Researcher: The target is a RelE/ParE family toxin from an Acetobacter type II toxin-antitoxin system, possibly just one domain of it, and the binder is a nanobody.

Target sequence: MSNQPILEPPYTFKIKKDVLKTLRKLDTPIRERFLSKLMERCYSPYVPSAALRGKLAGYYKIKVGGLRLIYTVVDQKMLLLVVLIDKRENDDVYS

Starting nanobody: QVQLQESGGGLVQPGGSLRLSCAASGTITFIDLLGWYRQAPGKERELVASILSPTTTNYAESVEGRFTISRDNVKNTLYLQMNSLKPEDTAMYYCRDRNNNSWGQGTQVTVSS

A model of the two together, with the target as the first chain:
């Protein structure tokens, strides 16, 4: 039986307005999965396998259903700042 | 600027039920992390339950299976259904919006025979 910590996550999050609008319009299962994963990151935001590189060095991704949600960590505020949601890398066709 | 107001507390016998409500005013988003906390006399305030979405909830072990957190985003209201109440559930109960670091004033729950 898995023991989930009862303690509050050490981090909280803020989501930029345009990302919030996109999240509101997603199909419910997709939105729920994004929120669940975001909550997990609030317990442990530095996930090496999710780290981005190059121009997005210092950012991390959460992937669901062909989309990815991108955040950065502001340690001084114990905050995940969610800045972008777009198509995942291998499906990216930027218009 | 979120203002929170709890209601629904009271005196109840062991085994009884109460439903707490927390009405929110001001700007609250559908994804704010909301929670119920409690503080018994002489103890530290502790998280009882939290909710981000209908499928993303967390409960203190001592209340799991007995309490249910829920939210109504249309009414901007957070709920805590408290069943099978025990004397150790006696406390002041507070709601909180973690994203805005906003607290309500609290509602007293007293479980005594």
């Amino acid at each position: 039986m898995s023991n989930q910590p009862i303690l509050e996550p050490p981090y909280t999050f803020k989501i930029k307005k345009d990302v919030l609008k996109t999240l509101r319009k997603l199909d419910t299962p997709i939105r729920e999965r994004f929120l669940s994963k975001l909550m997990e990151r609030c317990y442990s935001p530095y996930v090496p396998s999710a780290a981005l590189r190059g121009k997005l060095a210092g950012y991390y991704k959460i992937k669901v259903g062909g989309l990815r949600l991108i955040y950065t960590v502001v340690d001084q505020k114990m905050l995940l700042l969610v800045v972008l949601i777009d198509k995942r890398e291998n499906d990216d066709v930027y218009s | 600027q979120v203002q929170l107001q709890e209601s629904g507390g009271g005196l109840v016998q062991p085994g009884g039920s109460l439903r707490l409500s927390c009405a929110a005013s001001g700007t609250i988003t559908f994804i704010d992390l909301l929670g119920w906390y409690r503080q018994a006399p002489g103890k530290e305030r502790e998280l009882v339950a939290s909710i981000l979405s209908p499928t993303t909830t967390n409960y203190a072990e001592s209340v799991e299976g007995r309490f249910t957190i829920s939210r109504d985003n249309v009414k901007n209201t957070l709920y805590l259904q408290m069943n099978s109440l025990k004397p150790e559930d006696t406390a002041m109960y507070y709601c909180r919006d973690r994203n805005n670091n906003s607290w309500g004033q609290g509602t007293q729950v007293t479980v005594s025979s």

Where is the site?

Modeller: It spans a helical surface including L20, E32, L35 and M39, a strand around F13, and a loop carrying E8. Numbering runs sequentially along each chain, without an antibody scheme. All structures and outcomes here are computed, and none are measured.

Researcher: Our baseline is the best design so far, initially the starting nanobody. Its R96, in CDR3, forms a salt bridge with target E8. How does the R96→Q design bind by comparison?

Modeller: It is predicted to bind far more weakly. No reliable pose emerges. Glutamine is neutral, so losing the charge pairing with E8 is the likely cause.

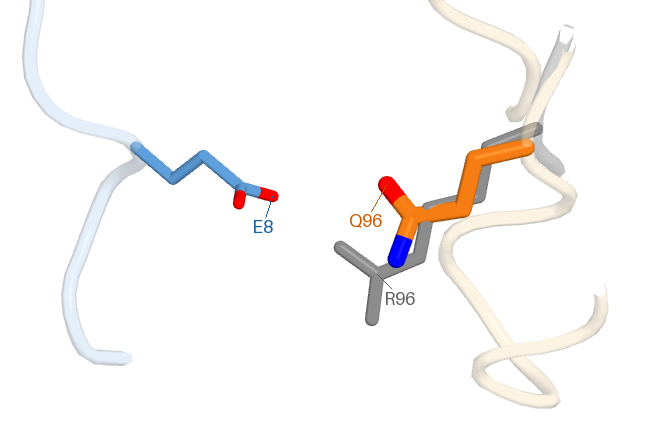
R96→Q overlaid on the baseline pose near E8, with the old side chain gray, the new one orange and target residues blue. These views use one predicted model apiece and draw its polar contacts as dashes; the text counts only contacts that most of the models share.

Researcher: Binder S53, in CDR2, hydrogen-bonds to target E32. Is S53→Y likely to hurt the interaction?

Modeller: Yes, it is predicted to hurt badly. The nanobody has no convincing placement, perhaps because a large ring cannot fit where serine sits.

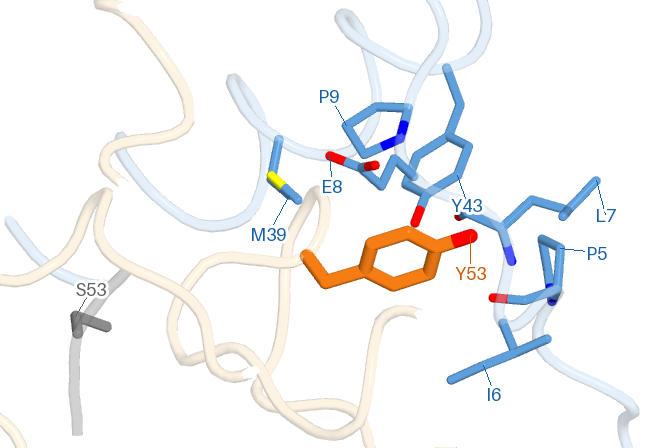
S53→Y overlaid on the baseline pose, with target residues including E8, M39 and Y43.

Researcher: CDR3's N99 hydrogen-bonds to the target backbone at F13. What does N99→L do?

Modeller: It greatly loosens the predicted interaction, leaving the pose uncertain. Leucine's side chain cannot hydrogen-bond, and probably makes a poor neighbour for the strand's polar backbone.

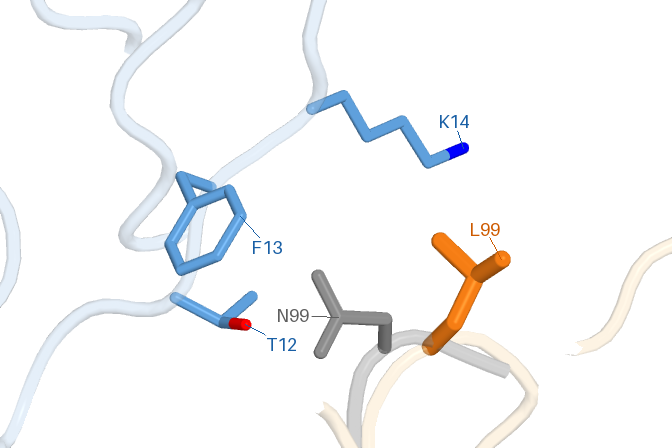
N99→L overlaid on the baseline pose beside target T12, F13 and K14.

Researcher: F30, in CDR1, rests against target L20, L23, R24 and R31. Does F30→L help or hurt?

Modeller: It hurts predicted binding. Leucine keeps only R24, which suggests that it takes the broad ring to span this patch.

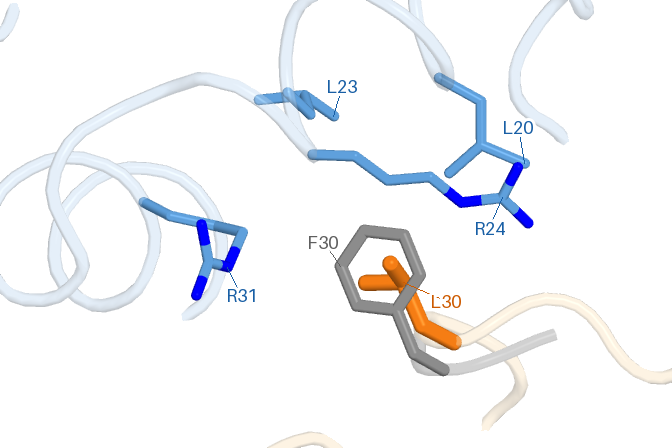
F30→L with target L20, L23, R24 and R31.

Researcher: CDR3's R98 forms a salt bridge with target E8 and a hydrogen bond to the P9 backbone. How does R98→W compare with the baseline?

Modeller: It is expected to bind more weakly. Tryptophan lies against target E8 and T12, and the pose moves. Both polar bonds go, but the trouble may be accommodating the bulky ring.

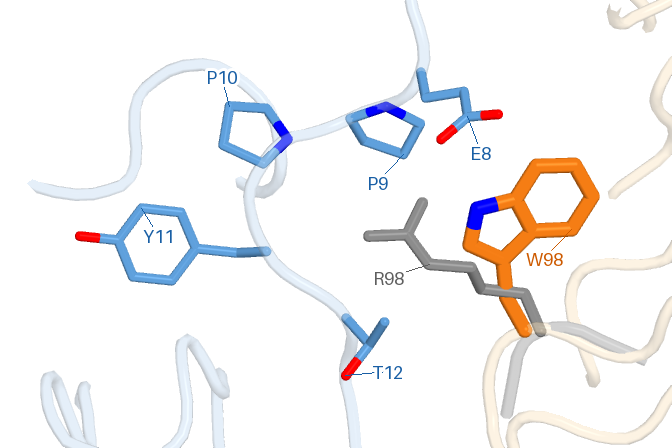
R98→W beside the target stretch from E8 to T12.

Researcher: CDR2's L52 nestles against target F13, L35 and M39. Is L52→Y likely to do harm?

Modeller: Yes, the predicted loss is large, with no dependable pose. Tyrosine probably crowds this hydrophobic patch and brings a hydroxyl that is costly to bury.

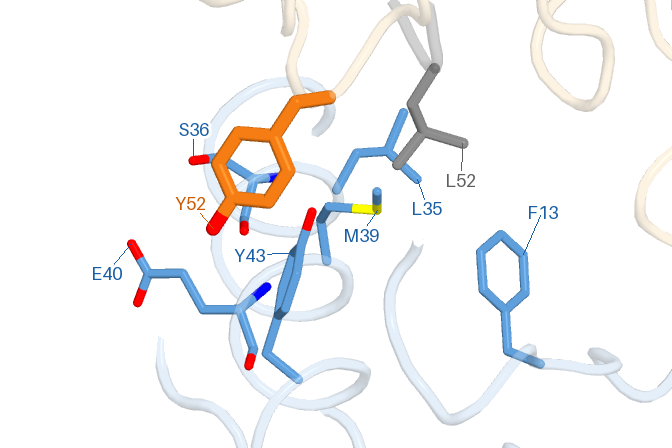
L52→Y overlaid on the baseline pose, with target residues including F13, L35 and M39.

Researcher: Back to binder F30, whose ring touches target L20, L23, R24 and R31. What does F30→R do?

Modeller: It sharply loosens the modelled interaction, and no clear pose remains. Arginine gives up the aromatic surface and would put positive charge near two target arginines, which likely repel it.

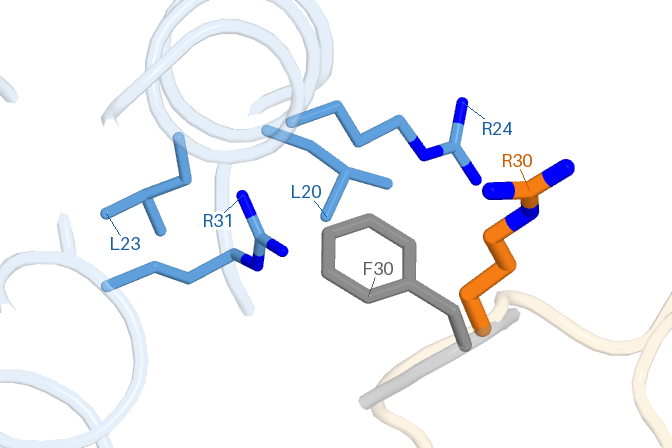
F30→R with target L20, L23, R24 and R31.

Researcher: CDR1's T29 leans on target L20. Does T29→I help or hurt?

Modeller: It is predicted to hurt. Isoleucine only grazes target R24, and the pose slides. Binder I28 picks up target L20 and K21, but binder I31 loses I15, L20 and L35, while binder D32 approaches the like-charged target E32. The larger side chain seems to displace the loop.

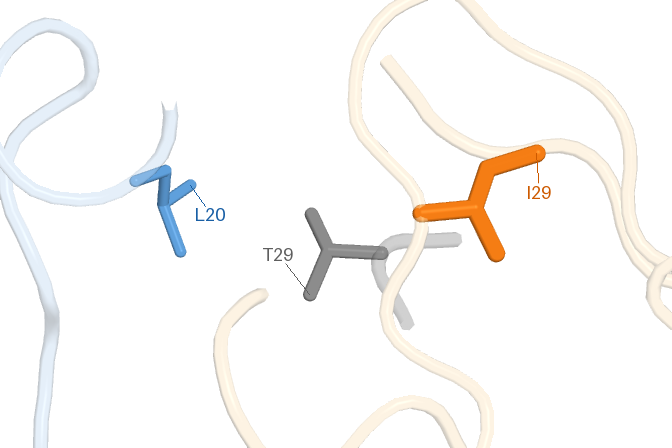
T29→I beside target L20.

Researcher: CDR2's P54 just brushes target E32. How does the P54→H design bind?

Modeller: About as tightly as the baseline, by prediction. The backbones of binder H54 and T55 hydrogen-bond to target E32, and binder F30 reaches L35. However, the binder's T29 loses L20, its I31 loses L35, and its N99 loses the bond to F13. These changes may cancel, and the baseline stays.

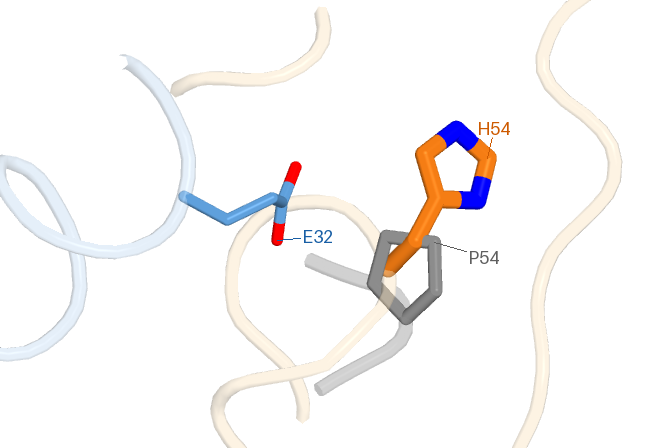
P54→H beside target E32.

Researcher: Return to binder S53 and its hydrogen bond with target E32. Is S53→V likely to hurt?

Modeller: Yes, predicted binding weakens. The nanobody adopts a different pose, with valine scarcely reaching target S36. A side chain with no hydroxyl may be poorly suited to sitting beside the glutamate.

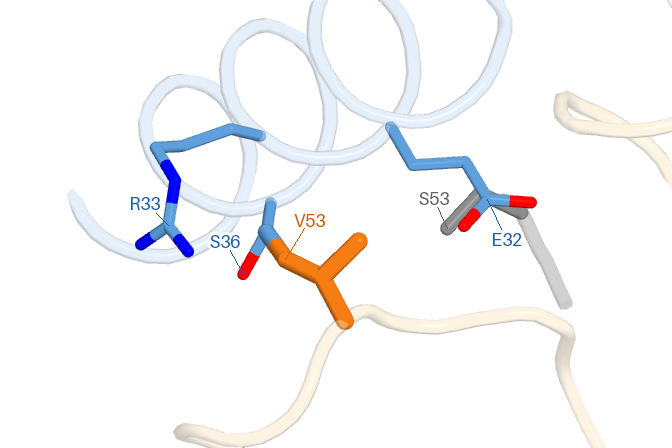
S53→V with target E32, R33 and S36, the old binder overlaid on the new pose.

Researcher: At that same serine, bonded to target E32, what does S53→T do?

Modeller: It tightens the predicted interaction, and this design becomes the baseline. Threonine sits against target E32 and L35. Its methyl plausibly adds packing while its hydroxyl keeps the polarity that valine lacks, although the hydrogen bond itself no longer appears.

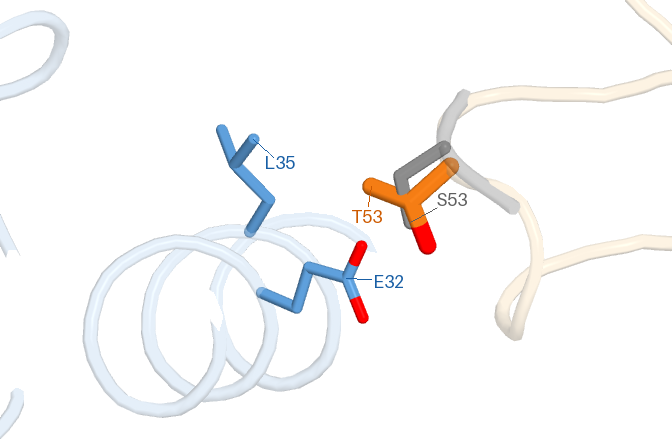
S53→T with target E32 and L35.

Researcher: In this baseline, CDR2's N58 hydrogen-bonds to the target backbone at L7. Does N58→I help or hurt?

Modeller: It hurts predicted binding severely, and the placement becomes unreliable. Isoleucine cannot supply that bond, and its branched shape may fit badly against the target loop.

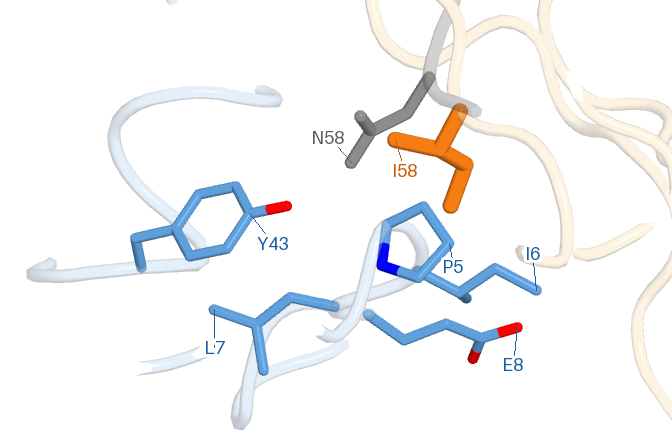
N58→I with target P5, I6, L7, E8 and Y43.

Researcher: CDR1's I31 presses against target F13, I15, L20 and L35. How does I31→A compare?

Modeller: It is predicted to bind far more tightly, so it joins S53→T in the baseline. Alanine touches the same residues only lightly, while binder F30 gains target L35. Isoleucine may overfill this spot, with alanine letting the neighbouring ring settle in. A residue with many contacts can still be too large.

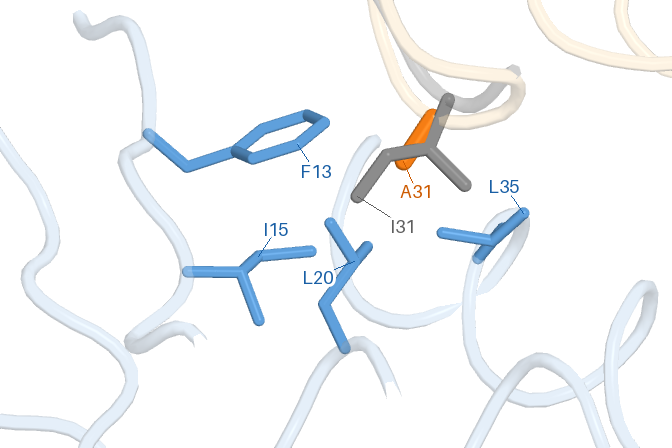
I31→A with target F13, I15, L20 and L35.

Researcher: Binder F30 now touches target L20, L23, R24, R31 and L35. Is F30→I likely to hurt?

Modeller: Yes, the computed loss is large. Like leucine, isoleucine retains only R24. Hydrophobicity alone seems insufficient without the ring's reach and flat shape.

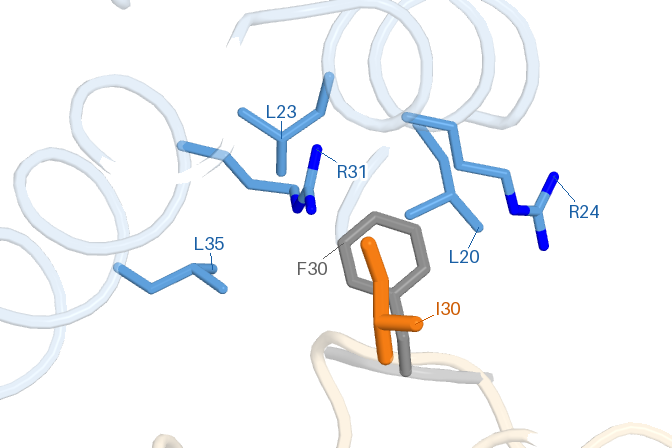
F30→I with target L20, L23, R24, R31 and L35.

Researcher: Binder T29 still rests on target L20. What does T29→L do?

Modeller: It greatly loosens the predicted interaction. Leucine also rests on L20, so the contacts don't explain the drop.

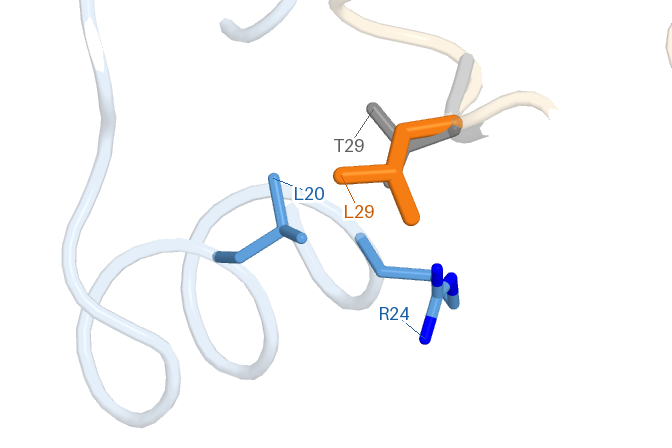
T29→L with target L20 and R24.

Researcher: And T29→P, at that same contact with target L20: does it help or hurt?

Modeller: It is expected to hurt a great deal. Proline makes no lasting target contact, and the pose moves. Binder L33 and N99 now lie against target F13, but L33 loses M39, and binder L52 loses F13 and L35. Binder D32 again nears target E32. Proline's constrained backbone may reshape CDR1.

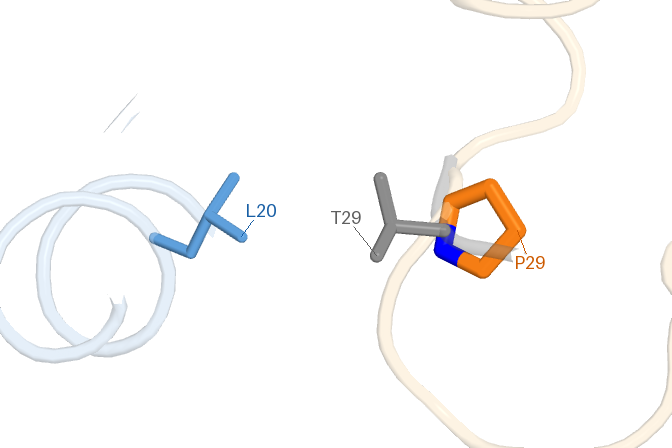
T29→P beside target L20.

Researcher: Binder R98 pairs with target E8, bonds to the P9 backbone and now touches T12. How does the R98→S design bind?

Modeller: Much as the baseline does, according to the prediction, so arginine stays. Serine only skims T12. The polar bonds therefore look dispensable, perhaps because binder R96 also pairs with E8, which points to bulk as the problem with tryptophan.

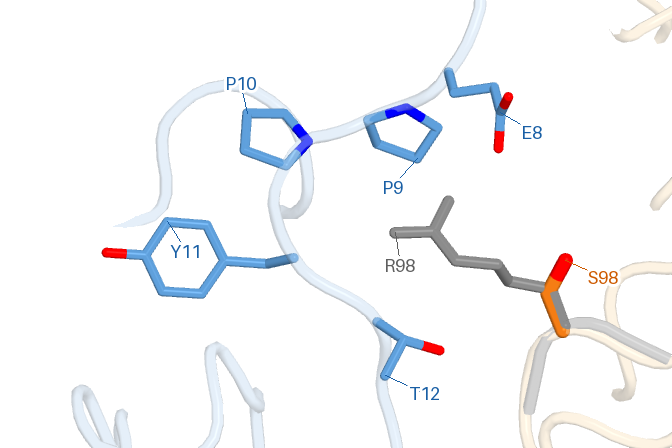
R98→S beside the target stretch from E8 to T12.

Researcher: Which design comes out best overall?

Modeller: The one carrying S53→T and I31→A. It is predicted to bind far better than the starting nanobody, with a confidently modelled interface.

Final nanobody: QVQLQESGGGLVQPGGSLRLSCAASGTITFADLLGWYRQAPGKERELVASILTPTTTNYAESVEGRFTISRDNVKNTLYLQMNSLKPEDTAMYYCRDRNNNSWGQGTQVTVSS

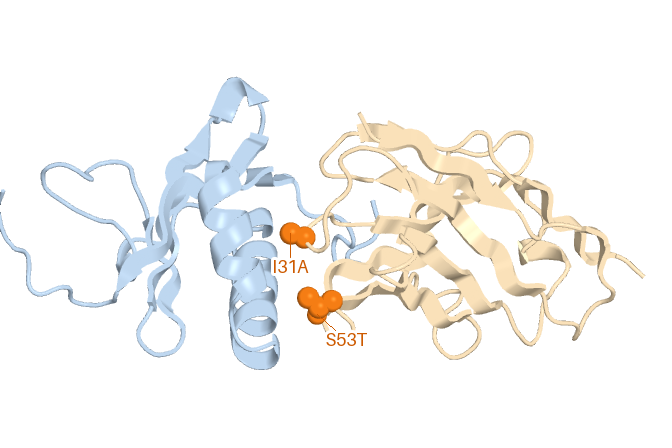
The whole final complex, target pale blue and binder pale orange, with the side chains changed by I31→A and S53→T as orange spheres.

Researcher: What does this target want from a binder?

Modeller: On the helical surface, the predictions favor closely fitted packing: phenylalanine at binder position 30, a small alanine at 31, and leucine at 52 against target F13, L35 and M39. They favor threonine both at 29, beside target L20, and at 53, where a compact, partly polar side chain meets E32 and L35.

Along the target's loop and strand, they favor polar partners: binder R96 for the charge of E8, and asparagines at 58 and 99 near the backbone. Framework Y37 and L47 also contact target E8, though their importance is untested. Position 54 tolerates histidine, and 98 tolerates serine.

The predictions argue against bulky rings at 52, 53 and 98, against aliphatic or positively charged replacements at 30, and against isoleucine, leucine or proline at 29. They also disfavor removing the charge at 96 or putting hydrophobic side chains at 58 and 99.